A nanobody against a clostridial thioredoxin-like protein

A tyrosine sits one residue from the end of the target chain, just beyond a helix bearing isoleucines, lysine and arginine. With a neighbouring strand and turn, this stretch forms the site considered here on a Clostridium protein annotated as thiol-disulfide isomerase and thioredoxin. The binder is a nanobody, numbered sequentially along its chain. All structures and binding outcomes here are computed, and none is measured.

Target: MVKLNSLQEIEEYIKSNDISFLYFGNETCGVCTALLPKIIEILKRYPNIKMAYIEIDDVKLAMERYSIFTIPVILLYVEGKETIREARFISVNDVEEKLKRISTIYK

Starting nanobody: DVQLVESGGGLVQPGGSLRLSCAASESISSIYFMAWYRQGPGEQRELVAVISIRGDSDYADSVKGRFTISRDNAKNMVYLLMSNLRPEDTAVYYCNRYNGGPWGQGTQVTVSS

In silico complex, binder last:
């Protein structure tokens, strides 16, 4: 799992990958630590979707840049365009359904 | 937020055709996936069709082979061509970005003899 440590790294990751899946959280957030393993397991089934983790306390400028007001947050970009934004009560099943659809359509 | 105005609905007999239009107030070229949804009486809104910025599309199983989604990014328009309509296609149809909101008023499609 790739960890991104700056705004520049986040921007380069989005630019360099066709589909980027960004997970924003922190290690002291119980919801974040419970959800992350389930997300990692899902993404094994979608190798064309490139996941990265952001520890938000290490990249505080990302809060304003990406409008992150709670954690965890999932952002997915397709060719640099924001396509998924999930926050607060994130359903693993809903996330996977969206990833499957995007992976099927994207060519 | 983008404002979306759906049109083209109406009353049609089973087996008939309709073409729905969606006019967006702002450029849709910044939105990778556009979609049509529908909501029947007492039902939850469901995805009908989705189309990428490059024109690649997918459909709900219930409409495959009968409906065609298209988009014109220059005109900020999304379309749904519906053929061989059935009574179960009766619903209010909405367009939006995939996984988006807010929603417009939609356009009513009624399939009845």
């Amino acid at each position: 799992m790739v960890k991104l440590n700056s705004l520049q790294e986040i921007e380069e990751y989005i630019k360099s990958n066709d589909i980027s899946f960004l997970y924003f959280g922190n290690e002291t957030c119980g919801v974040c630590t419970a959800l992350l393993p389930k997300i990692i397991e899902i993404l094994k089934r979608y190798p064309n979707i490139k996941m990265a983790y952001i520890e938000i306390d290490d990249v505080k400028l990302a809060m304003e840049r990406y409008s992150i007001f709670t954690i965890p947050v999932i952002l997915l970009y397709v060719e640099g365009k924001e396509t998924i934004r999930e926050a607060r009560f994130i359903s693993v099943n809903d996330v996977e359904e969206k990833l499957k659809r995007i992976s099927t359509i994207y060519k | 937020d983008v404002q979306l105005v759906e049109s083209g609905g109406g009353l049609v007999q089973p087996g008939g055709s309709l073409r729905l239009s969606c006019a967006a107030s702002e450029s849709i070229s910044s939105i990778y996936f556009m979609a049509w949804y529908r909501q029947g009486p007492g039902e939850q809104r469901e995805l009908v069709a989705v189309i990428s910025i490059r024109g690649d599309s997918d459909y709900a199983d219930s409409v495959k082979g009968r409906f065609t989604i298209s988009r014109d990014n220059a005109k900020n328009m999304v379309y749904l061509l519906m053929s061989n309509l059935r009574p179960e296609d009766t619903a209010v149809y909405y367009c939006n970005r995939y996984n988006g909101g807010p929603w417009g008023q939609g356009t009513q499609v009624t399939v009845s003899s």

Each variant is compared with the working design, the best so far. Changes are always in the binder.

N99L replaces a CDR3 asparagine that rests against the target's Lys98. Relative to the starting design, the variant is predicted to bind better, and the change is kept. Leucine retains Lys98 and reaches Ile84 and Ile102, so a nonpolar side chain apparently suits this patch between strand and helix. Elsewhere, binder Ile53 settles against target Lys81, while binder Val50 and Tyr98 lose touch with Arg101 and Ile102, respectively.

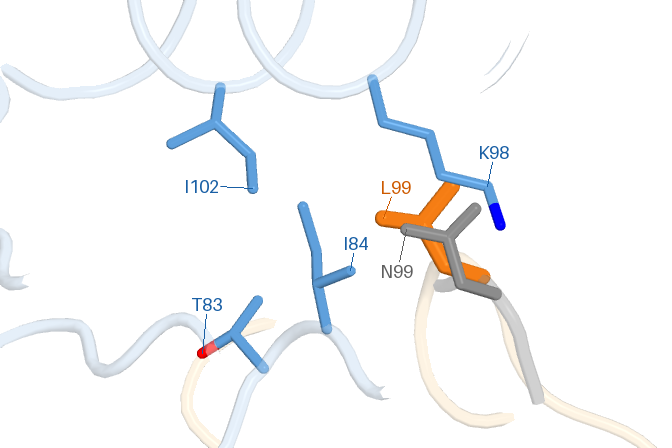
N99L beside Thr83, Ile84, Lys98 and Ile102, with the old side chain gray, the new one orange and target residues blue. Throughout, dashed lines are the polar contacts of just the one model drawn; the text counts only contacts that most of the models share.

I28L+D56N changes a CDR1 isoleucine with no steady target contact and a CDR2 aspartate that grazes the target's Lys107. Next to the working design, this variant is predicted to bind far worse. It has no reliable binding geometry. Losing a negative charge near lysine might matter, but the two changes cannot be separated.

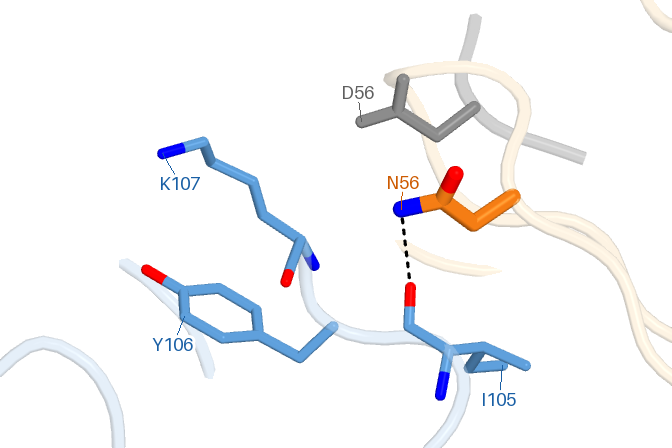
D56N near the target's Ile105, Tyr106 and Lys107.

I53S+L99D replaces the CDR2 isoleucine lying against target Lys81 and the leucine touching Ile84, Lys98 and Ile102. With these changes, binding is expected to be severely compromised. The nanobody cannot be placed with confidence. Both substitutions remove nonpolar surface, and aspartate would plausibly pay heavily for shedding water beside the isoleucines.

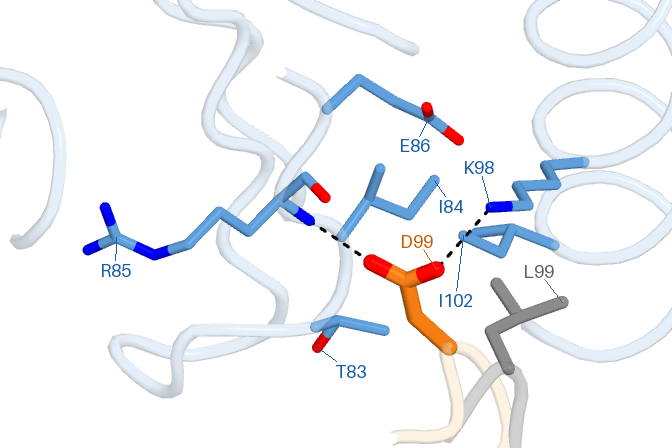
L99D among the target's Ile84, Glu86, Lys98 and Ile102.

F33R acts on a CDR1 phenylalanine nestled against the target's Thr83, Ile102 and Ile105. Predicted affinity decreases sharply, and no dependable arrangement emerges. Arginine probably fails to replace the ring's broad nonpolar face, and it brings positive charge close to the target's Arg101.

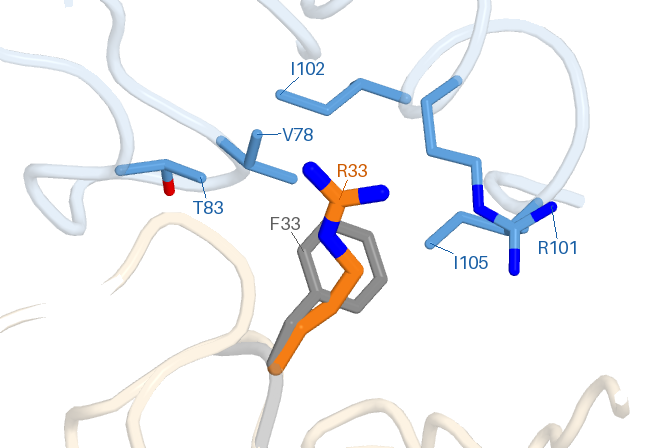
F33R, laid onto the earlier design's pose, with the target's Thr83, Arg101, Ile102 and Ile105.

S30D+D56Y changes a CDR1 serine that skims target Lys81 and the aspartate that grazes Lys107. The expected affinity exceeds that of the working design, and both changes are adopted. Asp30 forms a salt bridge with Lys81 and Tyr56 lies against Lys107, although binder Ile53 loosens from Lys81. Lysine offers both a charged tip and a hydrocarbon stem, and either new contact could explain the gain. Position 56 evidently does not require a negative charge.

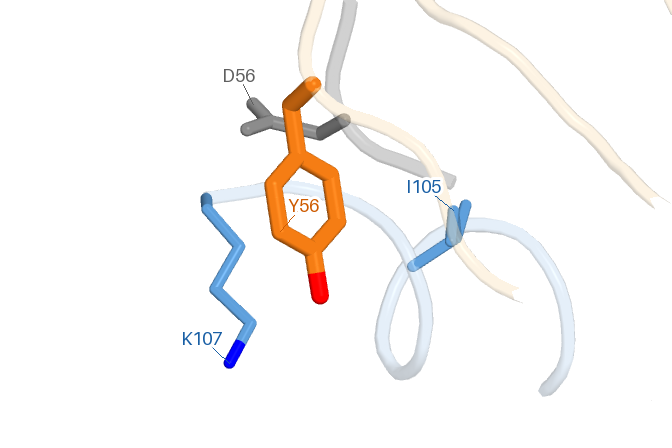
D56Y with the target's Ile105 and Lys107.

V50A shortens a CDR2 valine in contact with the target's Ile105. Relative to the working design, it is expected to bind far worse. Alanine only just reaches Ile105. The lost packing may be costly in this particular setting, though so small a contact change hardly explains the size of the drop.

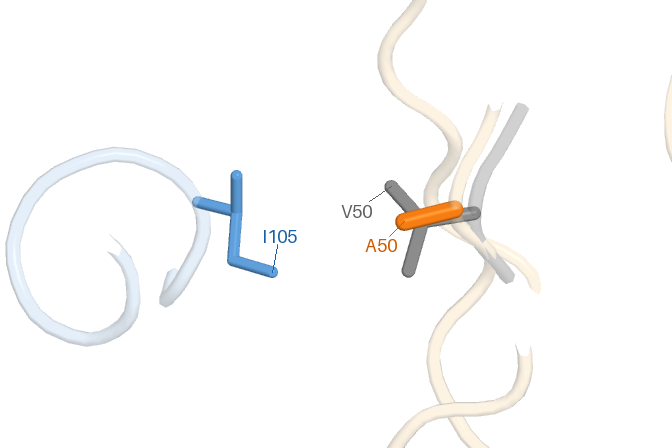
V50A beside the target's Ile105.

I28L+S57T alters a CDR1 and a CDR2 residue, neither in steady contact with the target. This variant is predicted to bind better and becomes the working design. Neither new side chain engages the target, and the salt bridge from binder Asp30 to Lys81 disappears, so the contacts do not explain the gain. Leu28, seen earlier alongside D56N, is at least not harmful in every context.

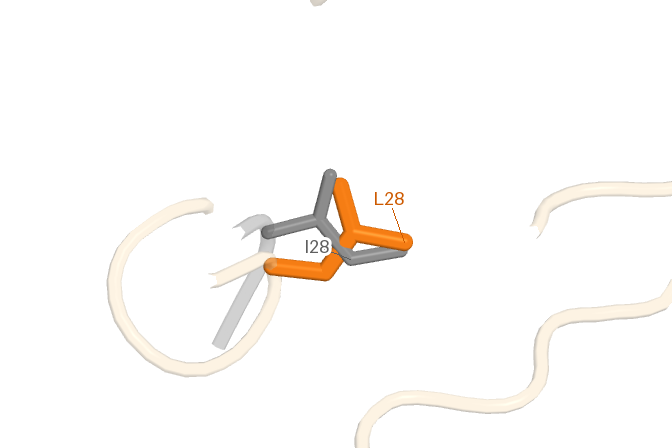
I28L, with no target residue close enough to be drawn.

I53S, now alone, replaces an isoleucine that at this stage only brushes target Lys81. With this change, predicted binding is compromised. Serine makes similarly marginal contact, so the cause is unclear; the larger side chain may help support CDR2.

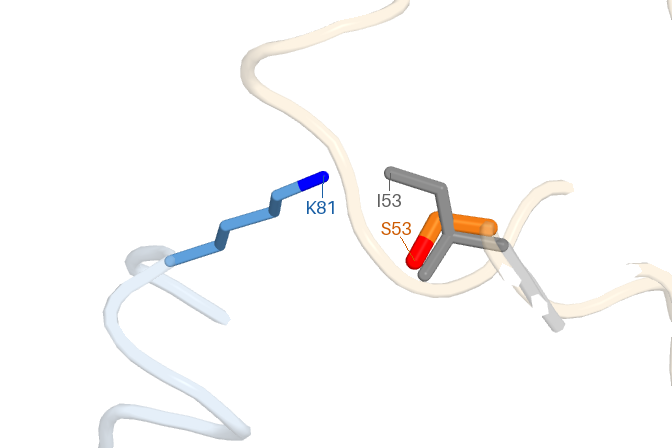
I53S near the target's Lys81.

I53S+R54P pairs that change with replacement of the CDR2 arginine that forms a salt bridge to target Glu79. Modelled affinity decreases. Ser53 now hydrogen-bonds to Lys81, but Pro54 makes no steady contact, and binder Tyr32 loses a hydrogen bond to Glu79. Since I53S is unfavorable by itself, the decline cannot simply be assigned to proline.

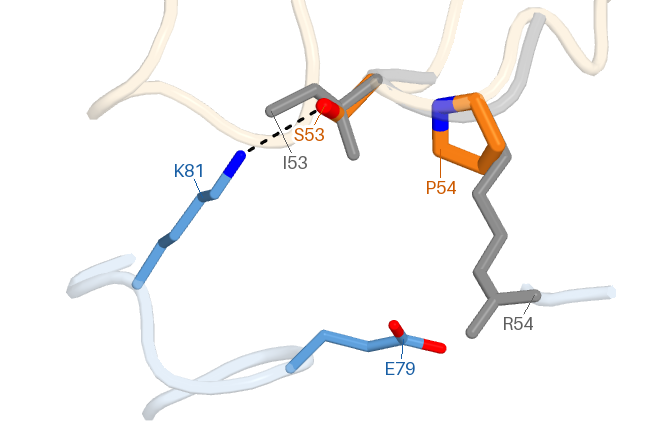
I53S+R54P with the target's Glu79 and Lys81.

D30S+R54Q changes the aspartate, now just skimming target Lys81, and the arginine paired with Glu79. The computed affinity trails that of the working design. Ser30 remains marginal, and Gln54 scarcely reaches Glu79. Removing both charges may weaken attraction to this turn, though neither change is isolated.

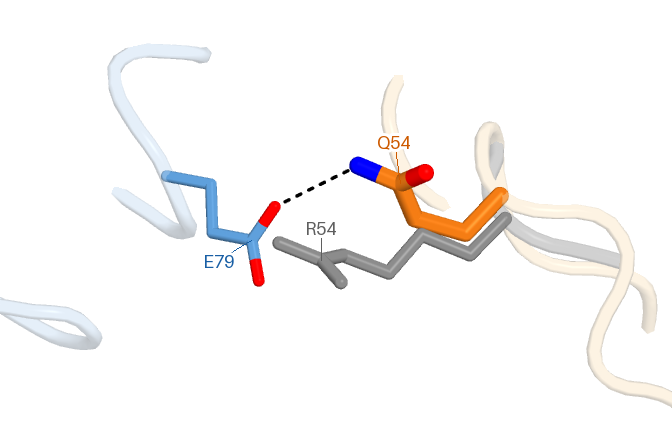
R54Q near the target's Glu79.

F33A+R54S removes the ring that now lies against the target's Ile102, Ile105 and Tyr106, together with the arginine bridging to Glu79. The variant is expected to bind far worse than the working design. Its position on the target is uncertain. Alanine would leave a hollow in the nonpolar centre, a likely cause given the result with F33R, although position 54 may contribute.

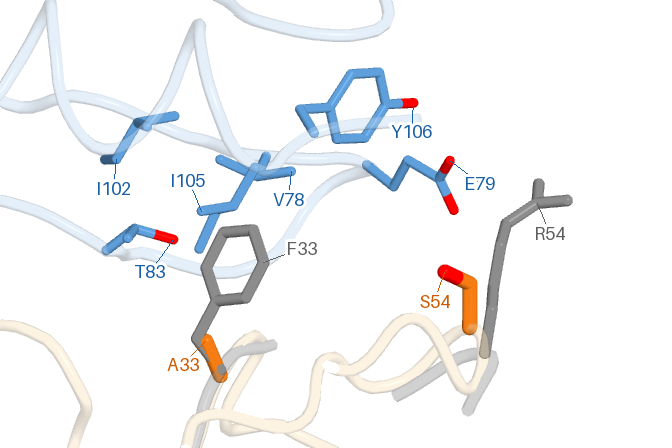
F33A+R54S, laid onto the earlier design's pose, with the target's Glu79, Ile102, Ile105 and Tyr106.

D30I+V50R replaces the aspartate at the fringe of target Lys81 and the valine against Ile105. This variant is predicted to bind far worse, with no trustworthy placement. A long, positive side chain at position 50 could crowd Ile105 and repel Arg101, but the share due to D30I is unknown.

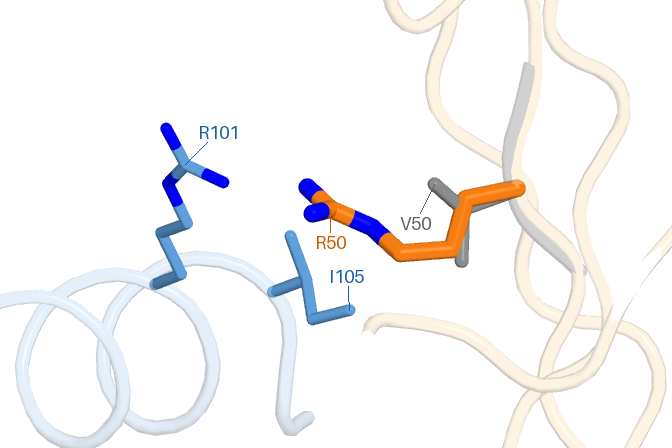
V50R, laid onto the earlier design's pose, with the target's Arg101 and Ile105.

Y56L exchanges the tyrosine lying against target Lys107. Binding is expected to be compromised. Leucine makes only glancing contact, which suggests that the reach and flat face of the ring matter beyond nonpolar character alone.

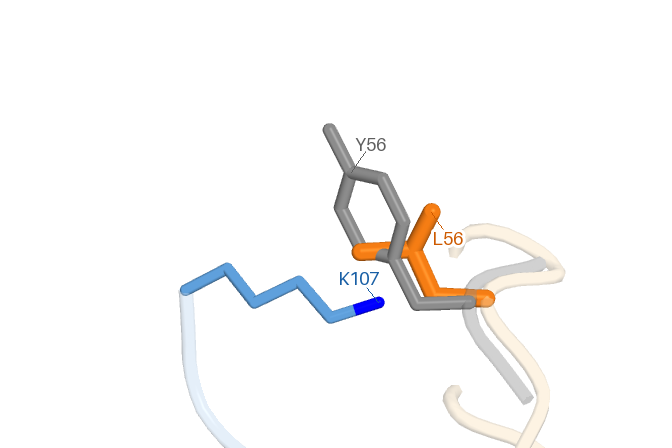
Y56L beside the target's Lys107.

Y32H+I53N changes a CDR1 tyrosine that touches the target's Val78, Glu79, Lys81 and Tyr106 and hydrogen-bonds to Glu79, along with the isoleucine brushing Lys81. Predicted affinity falls steeply, and no convincing complex results. The smaller, more polar histidine may fill the tyrosine's niche poorly, while asparagine may share the drawback of serine at position 53.

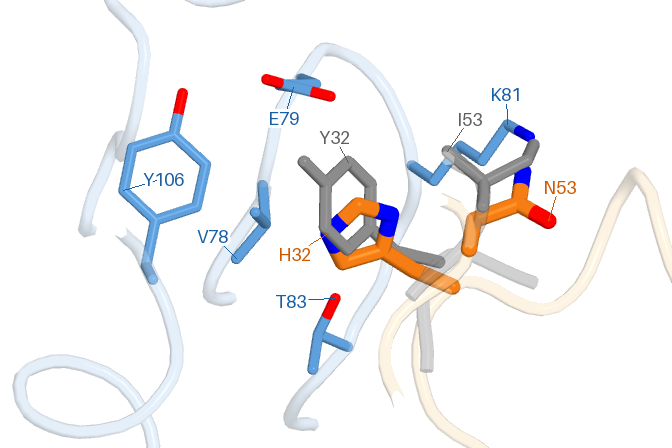
Y32H+I53N with the target's Val78, Glu79, Lys81 and Tyr106.

S29N+R54L replaces a CDR1 serine that has a backbone hydrogen bond with target Lys81, and the arginine paired with Glu79. The expected affinity trails far behind that of the working design. The binding geometry is unresolved. Asparagine might disturb the loop, or leucine might sit badly beside a carboxylate; the pair does not distinguish these possibilities.

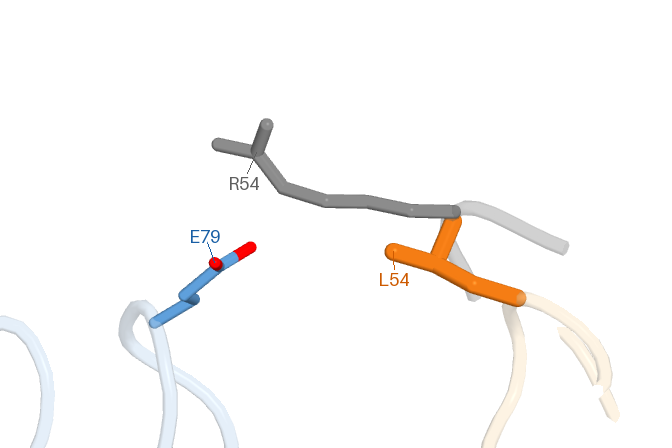
R54L near the target's Glu79.

F33I+Y56D replaces the phenylalanine against the target's Ile102, Ile105 and Tyr106 and the tyrosine against Lys107. Relative to the working design, its modelled binding is far worse. Again the nanobody has no well-defined position. Branched isoleucine may be a poor substitute for a flat ring, and aspartate presumably gives up the packing at Lys107.

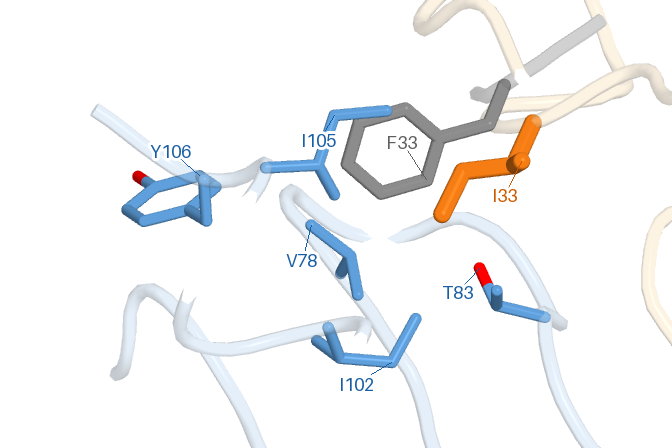
F33I among the target's Val78, Ile102, Ile105 and Tyr106.

D30K+Y32F reverses the charge at the edge of target Lys81 and removes the hydroxyl from the tyrosine hydrogen-bonded to Glu79. This variant is predicted to bind far worse. Phe32 keeps the ring contacts with Val78, Glu79, Lys81 and Tyr106 but lacks the hydrogen bond, and Lys30 only skims Lys81. The missing hydroxyl, repulsion between lysines, or both could be responsible.

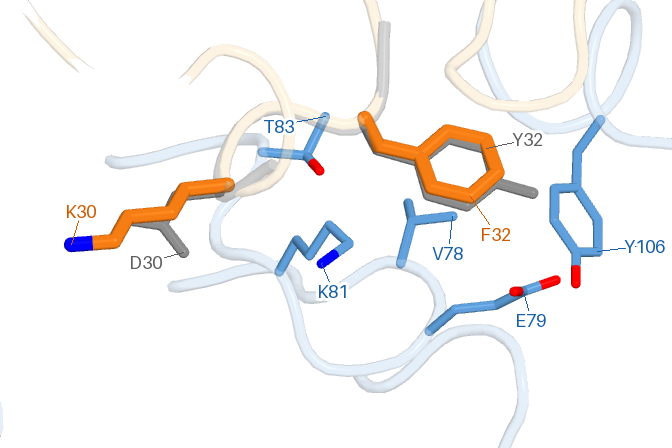
D30K+Y32F with the target's Val78, Glu79, Lys81 and Tyr106.

V50A+R54P changes the valine against target Ile105 and the arginine bridging to Glu79. Binding is predicted to improve, and both changes are kept. Ala50 just reaches Ile105 and Pro54 has no steady target contact, but other binder residues gain: Phe33 meets Val78, framework Tyr37 hydrogen-bonds to Arg101, and Ile53 rests against Lys81 again. A smaller residue and a more constrained CDR2 may together let the nanobody settle differently. Each change appeared earlier in an unfavorable variant, so their effects seem to depend on the surrounding sequence.

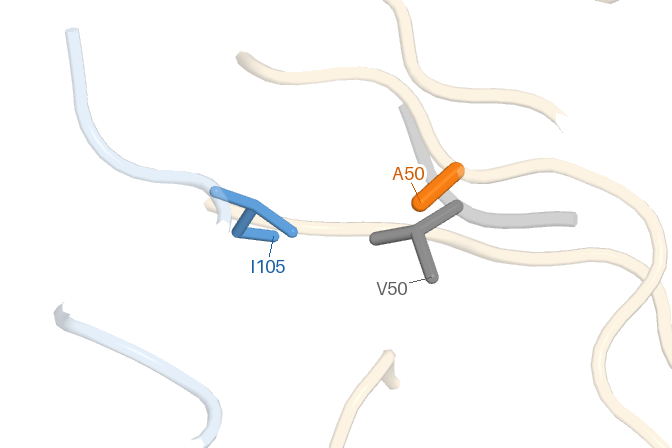
V50A near the target's Ile105.

The best design overall carries I28L+S30D+V50A+R54P+D56Y+S57T+N99L. It is predicted to bind far better than the starting nanobody, with a confidently modelled interface.

Final nanobody: DVQLVESGGGLVQPGGSLRLSCAASESLSDIYFMAWYRQGPGEQRELVAAISIPGYTDYADSVKGRFTISRDNAKNMVYLLMSNLRPEDTAVYYCNRYLGGPWGQGTQVTVSS

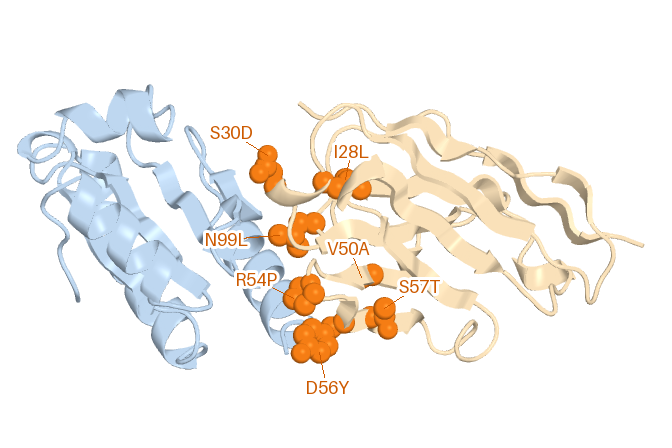
The final complex, with the target pale blue, the binder pale orange and side chains that differ from the start as orange spheres.

For this target, the predictions favor a nonpolar centre framed by aromatic and polar contacts. On the binder, they favor phenylalanine at 33 against Val78, Ile102, Ile105 and Tyr106, leucine at 99 beside Ile84 and Ile102, and tyrosines at 32 by the Glu79 turn and at 56 against Lys107. Binder Ile53 and the backbone hydrogen bond of Ser29 hold the target's Lys81. Binder Tyr37 and Tyr98 hydrogen-bond with Arg101, and Asp58 lies against Ile105, though these three positions are not varied.

The predictions disfavor variants that put charge at binder positions 33, 50 or 99, shrink the aromatic residues, make position 53 polar or place lysine at 30, with the caution that much of this evidence comes from paired changes. Salt bridges to the target's Glu79 and Lys81 appear dispensable, since the best design has neither. Alanine at 50 and proline at 54 are favored as a pair, and neither should be assumed to help alone.